User: The target is gluconokinase from a Verrucomicrobiota bacterium.

Target sequence: MPKKSSRAVILMGVAGSGKTAVGMRVAQKLDWILLDADDFHPPANIEKMKHGIPLNDLDRAPWLQRLHDELQRQIAEGHSVILACSALKESYRKVLRDEVSPPLFVYLDVDPETIRDRLQHRTHFFPKELMESQFAALEKPRDAIIVDARKPLNEVVEQVIQAVTGLTD

Starting minibinder: MTPEERHRIFLELFLLHLELKKIYHRLRRRRSRRARRLERFVQRLIEEIGVIVDAYFTFGNFPRR

Co-folded model of the target and the binder:
């Protein structure tokens, strides 16, 4: 029973782009609901992860549907919400969209070198192959607000706030 | 470290990350100064662990090598 305009925002980008840090700070500053896509995997996906079995798109489908449904539930309850979700492929973004209450996609744009510099203290835990797979999977969005995530965290947070509150339009 | 040991460590960090987010959300609903200080501490843990696990589990990619 929404009585006023509520916003659903999807903060997307590759691993290491700052989605969680930016999302938490934006949600704090705007007093919005914060969701993280990793919290919504069905138990079957968690079981595959426990056994070292990669998820496929059949596994992702119910996960993406859960995310879509939770975004719409928050909007219907009158809440504004920001979801941190990599959303790297257009087919995933299609499931997350909604015809009545479409979420706004905000893409944290960052290059592999910047991510490598951010992860340099963790190189033993983040093989180059994982970073490469992120960028190989990325289908850059055409309909997202693009935010330069090479900037310092506070600047990125401010740019996202401006974009989602309509100050840039 | 073997790929299997690395996977087990990242899985444990991923599950911890999920639990920390539950704690964070409970703390956000409280209004005390003690809860806010603990919230900031938990927020920092979530951010640091999130950097580590995000790449590893975004697609369920578990490299065999």
């Amino acid at each position: 029973m929404p009585k006023k305009s509520s916003r659903a925002v999807i903060l997307m980008g590759v691993a290491g782009s700052g989605k969680t840090a930016v999302g938490m700070r934006v949600a704090q500053k705007l007093d919005w609901i914060l969701l993280d896509a990793d919290d919504f995997h069905p138990p079957a996906n968690i079981e595959k992860m426990k056994h070292g079995i990669p998820l496929n798109d059949l596994d992702r489908a119910p996960w993406l549907q859960r995310l879509h449904d939770e975004l719409q539930r928050q909007i219907a309850e009158g809440h504004s919400v920001i979801l941190a979700c990599s959303a790297l492929k257009e087919s995933y973004r299609k499931v997350l969209r909604d015809e009545v209450s479409p979420p706004l996609f905000v893409y944290l744009d960052v290059d592999p070198e910047t991510i490598r510099d951010r992860l340099q203290h963790r190189t033993h835990f983040f093989p180059k192959e994982l970073m490469e797979s992120q960028f190989a999977a990325l289908e850059k969005p055409r309909d997202a607000i693009i935010v330069d995530a090479r900037k310092p965290l506070n600047e990125v947070v401010e740019q996202v706030i401006q974009a989602v509150t309509g100050l840039t339009d | 470290m073997t790929p299997e040991e690395r996977h087990r460590i990242f899985l444990e960090l991923f599950l911890l990350h999920l639990e920390l987010k539950k704690i964070y959300h409970r703390l956000r609903r409280r209004r005390s100064r003690r809860a806010r200080r603990l919230e900031r501490f938990v927020q920092r843990l979530i951010e640091e662990i999130g950097v580590i696990v995000d790449a590893y589990f975004t697609f369920g990619n578990f490299p065999r090598r």

Reply: Every structure and binding outcome here is a computed prediction, not an experimental measurement.

User: Does L11I/V51P make this a weaker binder?

Reply: Not weaker; it is predicted to be far stronger, and it becomes the parent. Binder I11 keeps the leucine's contacts with target M49 and K50. In helix 2, P51 still rests against target L119 but trades R122 for G16, while binder T58 gains a hydrogen bond to target Q134. The compact proline may seat the helix better, though neither mutation can be credited alone.

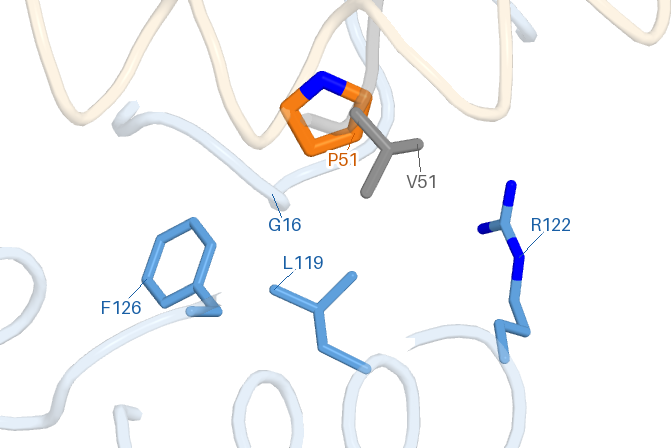
V51P beside target G16, L119, R122 and F126, with the old side chain gray, the new one orange and target residues blue. Here and below, any dashes link polar atoms that lie close in one sampled model; the discussion ignores those that don't recur across predictions.

User: Will P63W/R64S let the binder engage the target more strongly?

Reply: No, less strongly in the predictions, so the parent stays. Binder P63 lies against target L130, whereas the tryptophan meets P127. Binder R64 has no stable contact, and serine only grazes target G52. Binder T58, F59 and G60 all lose hydrogen bonds, suggesting that the mutations unsettle the loop.

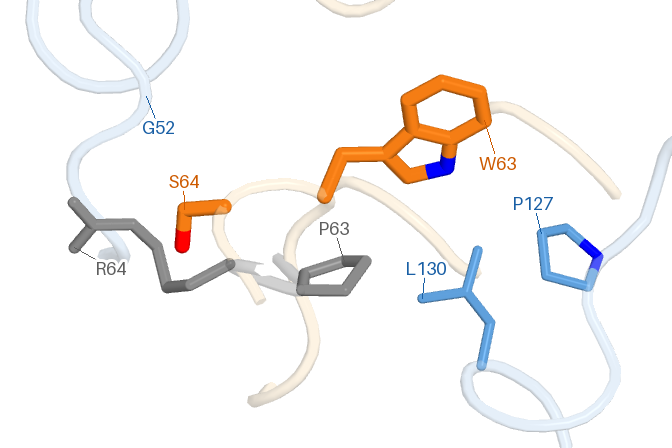
P63W/R64S with target G52, P127 and L130.

User: What's the likely effect of K21R/F57I?

Reply: Likely a loss in binding. Binder R21 keeps both salt bridges to target D36 and D39 but no longer packs against D39. Binder I57 touches target M49, as the phenylalanine does. The loop's hydrogen bonds to target Q134 and R60 disappear, so the cost may lie beyond the mutated side chains.

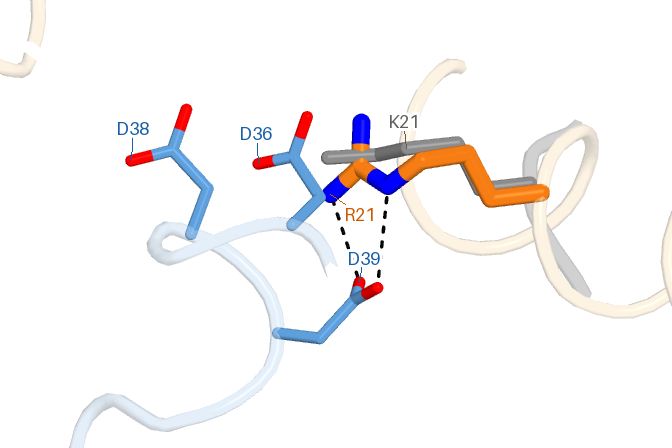
K21R with target D36, D38 and D39.

User: Can L18F/T58K be regarded as beneficial for engaging the target?

Reply: No, it is predicted to be highly detrimental. Binder L18 contacts target D38 and D39, while phenylalanine reaches only D39. Binder K58 exchanges the hydrogen bond to target Q134 for a salt bridge with D38, but sits near target K19. Repulsion between the lysines may contribute, along with the loop's lost backbone hydrogen bond to target L55.

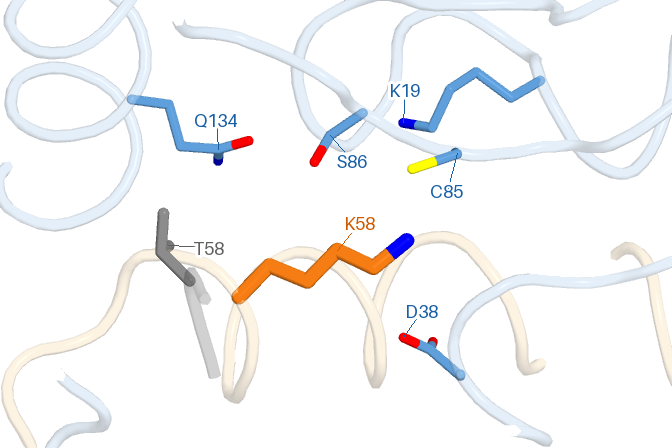
T58K with target K19, D38, S86 and Q134.

User: Might H7I/E48D weaken the binder?

Reply: Yes, predicted binding is much weaker. Binder H7 hydrogen-bonds to the backbone of target M49 and touches G52; isoleucine's side chain cannot form that bond and finds no lasting contact. Binder E48 forms a salt bridge with target R122, which the shorter aspartate hardly reaches. Either loss could matter.

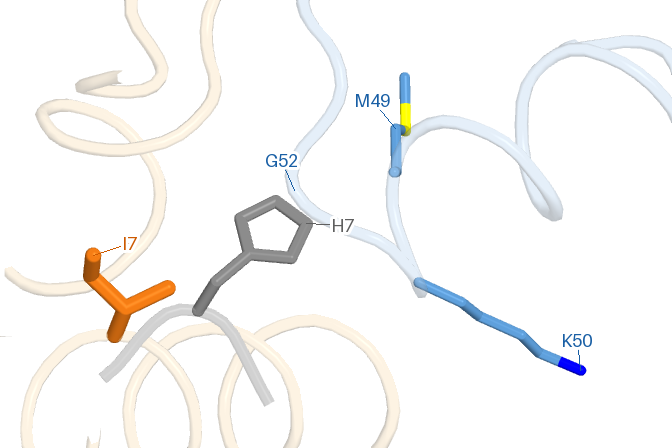
H7I with target M49, K50 and G52.

User: Will D54Q/F59D make the binder hold the target more strongly?

Reply: Yes, more strongly by prediction, and this mutant becomes the parent. Binder D54 pairs with target K19 but lies near the negative D38; neutral glutamine hydrogen-bonds to T20 instead. In the loop, D59 keeps the backbone hydrogen bond to target R60 and contact with Y92, loses L88, and adds contact with W63 and a hydrogen bond to S86. Both charge relief and the new polar bonds are plausible contributors.

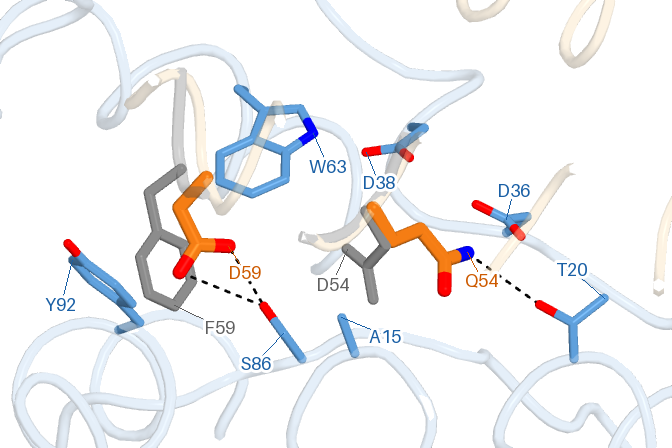
D54Q/F59D with target T20, D38, W63, S86 and Y92.

User: What is E12A/Q54D likely to do?

Reply: Likely no real change in binding, so the parent is kept. Neither residue at binder position 12 has a steady partner. Restored D54 regains its salt bridge with target K19 and hydrogen-bonds to S86, but again lies near D38. The tie hints that F59D accounts for more of the preceding gain, provided E12A is neutral.

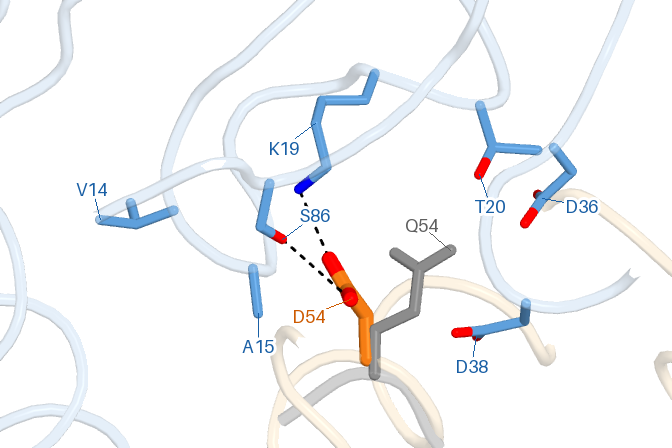
Q54D with target A15, K19, T20, D38 and S86.

User: Is F14H/G60I beneficial for engagement?

Reply: No, it is detrimental in the model. Binder F14 spans target D38, I46 and M49, while the smaller, more polar histidine retains only M49. Binder G60 makes a backbone-to-backbone hydrogen bond with target L55, which isoleucine gives up for contact with P54. Glycine may allow a loop shape that a branched residue resists.

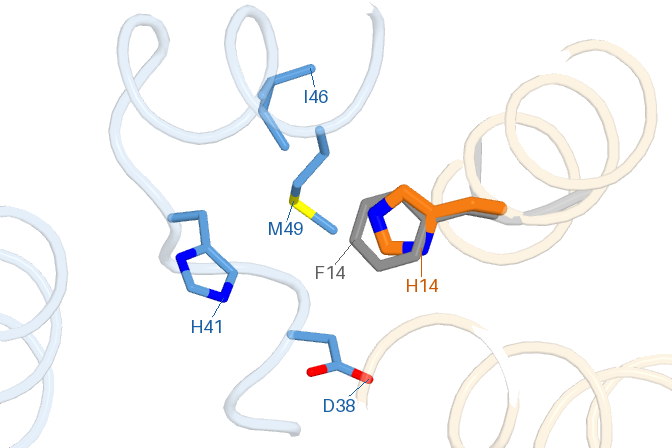
F14H with target D38, H41, I46 and M49.

User: I wonder whether E47K/P63L makes a weaker binder.

Reply: Yes, a far weaker one is predicted. Binder K47 still touches target A21 but loses the glutamate's salt bridge with R25 and the backbone hydrogen bond to R122. Binder L63 preserves the contact with target L130. Reversing the charge beside an arginine looks the likelier cause, although the mutations are not separated.

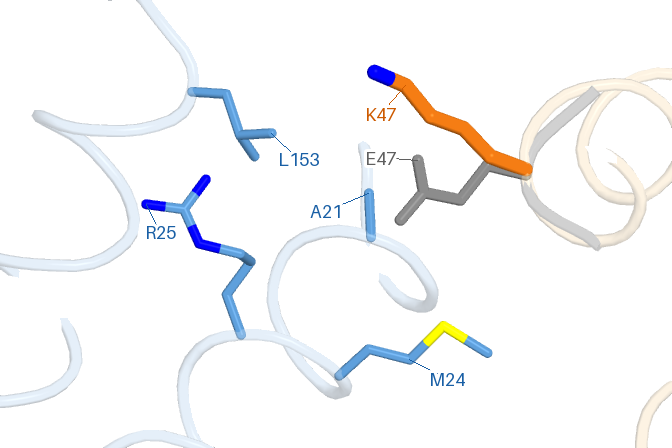
E47K with target A21, M24 and R25.

User: Will F14N/I52Y strengthen engagement?

Reply: No, computed binding falls sharply. Binder N14 loses all of the phenylalanine's packing, and neighbouring I11 and L18 let go of target M49 and D38, respectively. Binder Y52 keeps target F125 and trades R122 for T123 and F126. Those new contacts apparently cannot offset a loosened helix 1, and the tyrosine may have its own cost.

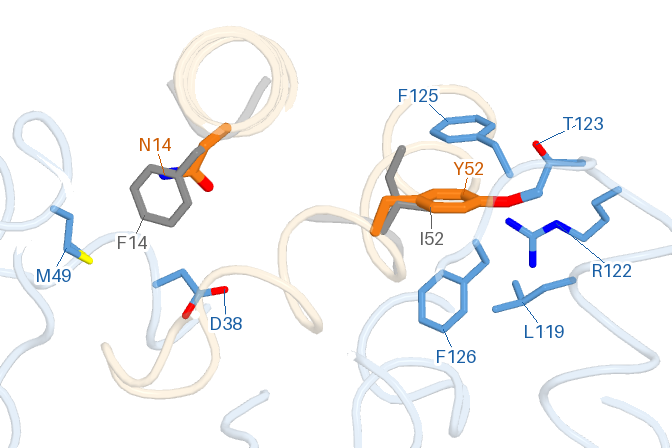
F14N/I52Y with target D38, M49, R122, T123, F125 and F126.

User: What effect should I expect from I11F/Y24F?

Reply: A loss in binding is expected. Binder F11 adds target I46 to its contacts with M49 and K50, and binder F24 adds target Q28 and L34 to M24. Both touch more of the target, so the contacts don't explain the decline.

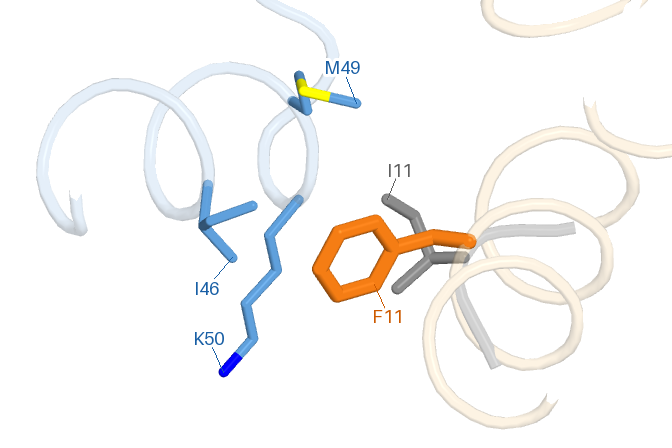
I11F with target I46, M49 and K50.

User: Can F14R/F62Q be counted as helpful?

Reply: No, it harms predicted binding. Binder R14 replaces the ring's packing with a hydrogen bond to the backbone of target D38. Binder F62 covers target G52, I53 and P54, whereas glutamine touches M49 and bonds to the I53 backbone. These polar bonds seem poor substitutes for broad aromatic surfaces.

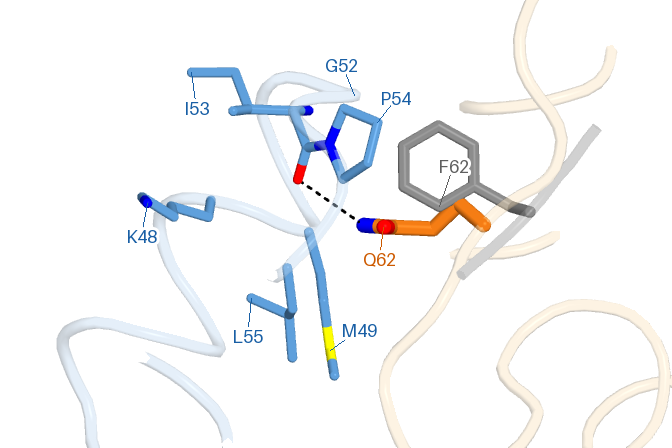
F62Q with target M49, G52, I53 and P54.

User: Would F10S/F62D leave the binder weaker?

Reply: Yes, weaker as modelled. Binder S10 loses the ring's contact with target F125, and binder D62 leaves the target's G52 to P54 stretch. Neither small polar residue finds a stable partner, which suggests that lost hydrophobic packing is the cost.

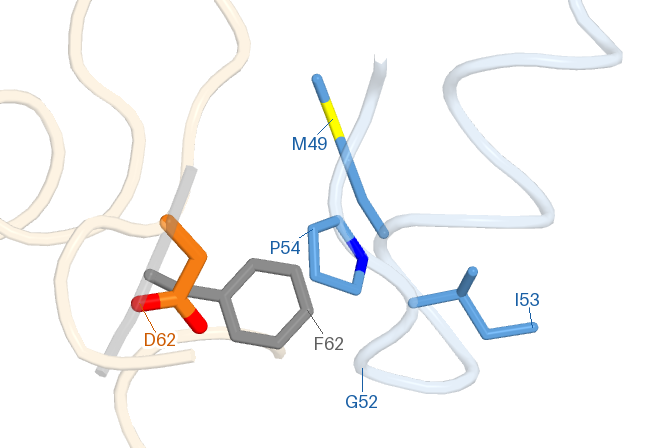
F62D with target M49, G52, I53 and P54.

User: Will Q43Y/P51D give a stronger hold on the target?

Reply: No, a much weaker one is predicted. Binder Y43 stays against target M24, and binder D51 keeps target L119 while adding a salt bridge with R122. Those local contacts don't explain the drop. Farther away, binder H25 and R28 lose target L34 and A27, respectively, so the helices may sit differently.

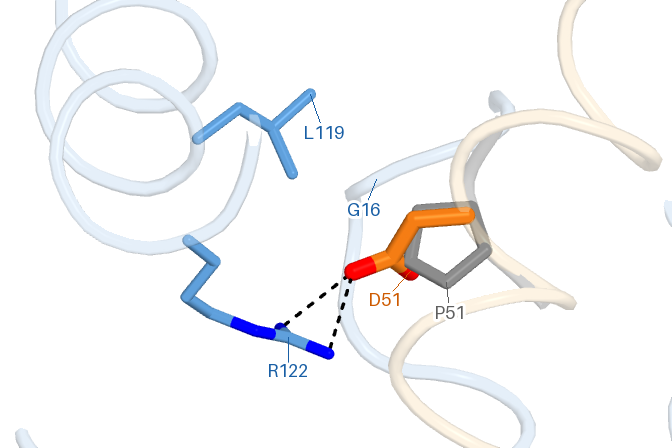
P51D with target G16, L119 and R122.

User: What's the probable effect of F14N/E48D?

Reply: A large predicted loss in binding. Binder D48 keeps the salt bridge with target R122 but loses the backbone hydrogen bond. Binder N14 again makes no stable contact, and I11 and L18 again lose packing. Both mutants carrying F14N fall steeply, which supports a role for the ring in anchoring helix 1.

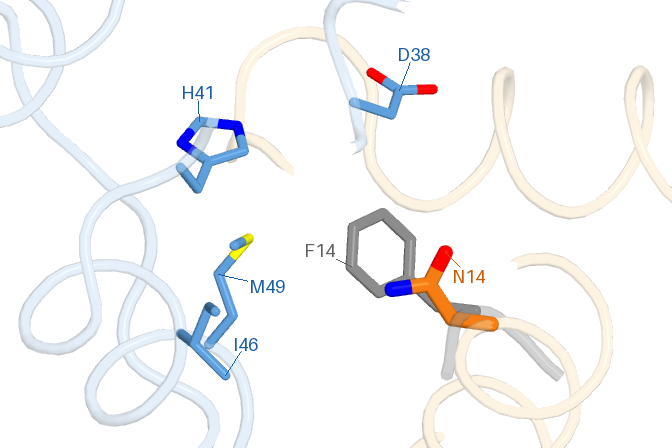
F14N with target D38, H41, I46 and M49.

User: Does L18Y/D59Q benefit engagement?

Reply: No, it is predicted to be inconsequential, and the parent stays. Binder Y18 keeps target D39 but loses D38. Binder Q59 retains target R60, W63 and Y92, and replaces the S86 hydrogen bond with bonds to the backbone of A87 and L88. This site seems to accept a neutral polar residue, though opposing effects could be cancelling.

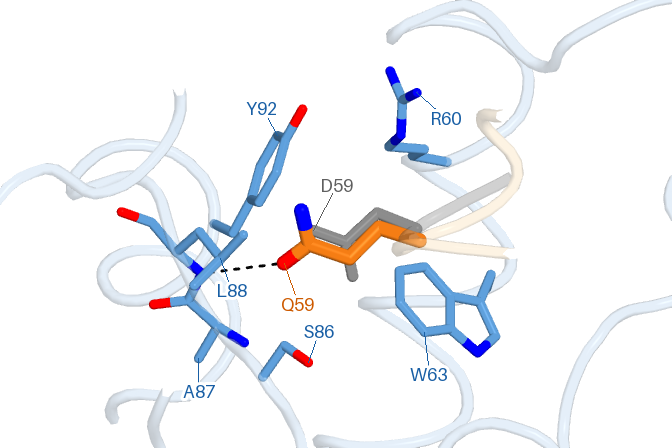
D59Q with target R60, W63, S86, A87, L88 and Y92.

User: Can you tell me if H7N/H25M weakens binding?

Reply: Yes, it does in the predictions. Binder M25 maintains the contact with target L34, but binder N7 loses both target G52 and the hydrogen bond to the M49 backbone. Asparagine can donate hydrogen bonds, so histidine's reach or shape may be what counts.

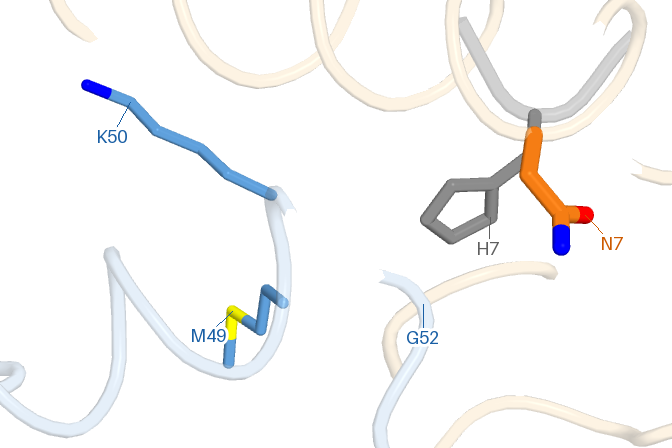
H7N with target M49, K50 and G52.

User: Will H25V/G60S let it bind more strongly?

Reply: No, less strongly as computed. The shorter binder V25 no longer reaches target L34. Binder S60 touches target L55 but lacks glycine's backbone hydrogen bond, and adjacent binder D59 loses target W63 and S86. As with G60I, adding a side chain may distort the loop.

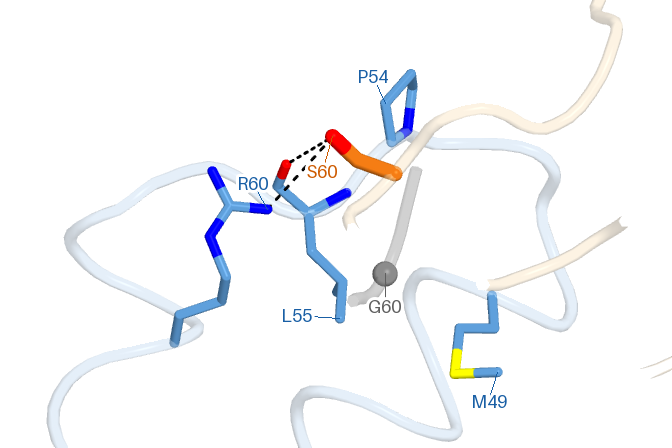
G60S with target M49, P54, L55 and R60.

User: What's the likely result of I11F/P51A?

Reply: Likely a loss in binding. Binder F11 again adds target I46, while binder A51 only brushes target L119 and R122, and binder E48 loses its salt bridge to R122. Helix 2 may be seated less well, but both I11F mutants decline, so the larger ring could also contribute.

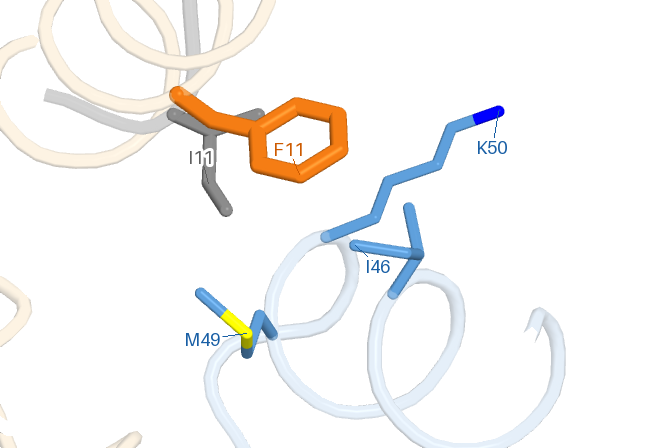
I11F with target I46, M49 and K50.

User: Which design is best overall?

Reply: The parent carrying L11I/V51P/D54Q/F59D is best. It is predicted to bind far better than the starting design, with a confidently modelled interface.

Final sequence: MTPEERHRIFIELFLLHLELKKIYHRLRRRRSRRARRLERFVQRLIEEIGPIVQAYFTDGNFPRR

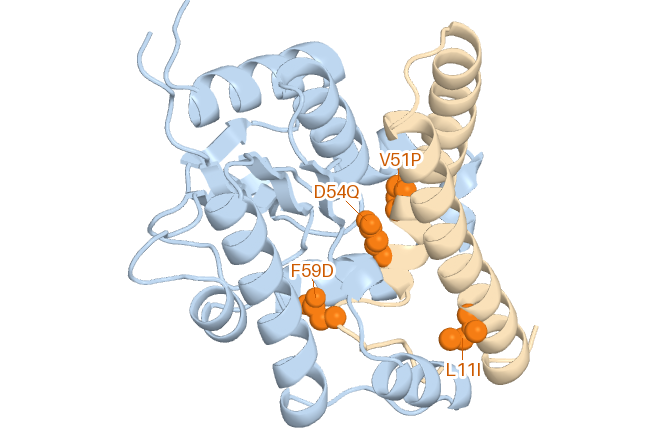
The final complex, with the target pale blue, the binder pale orange and the side chains of L11I/V51P/D54Q/F59D as orange spheres.

User: What does this target want from a binder?

Reply: On binder helix 1, the predictions favor F14 against target D38, I46 and M49, with aliphatic I11 beside it and F10 against target F125. They also favor H7 bonding to the target's M49 backbone, and K21 facing the target's acidic D36 and D39.

On helix 2, they favor glutamates at 47 and 48 for target R25 and R122, and proline at 51 against target L119. Position 54 accepts glutamine or aspartate. In the binder's loop, they favor T58 for its hydrogen bond, a polar aspartate or glutamine at 59, glycine at 60, and aromatic F62 over target G52 to P54.

Because the mutations come in pairs, these individual preferences are inferences. The predictions argue against polar replacements for binder F10, F14 and F62, lysine at 47 or 58 near positive target residues, a side chain at 60, and extra bulk at 11 merely to add contacts.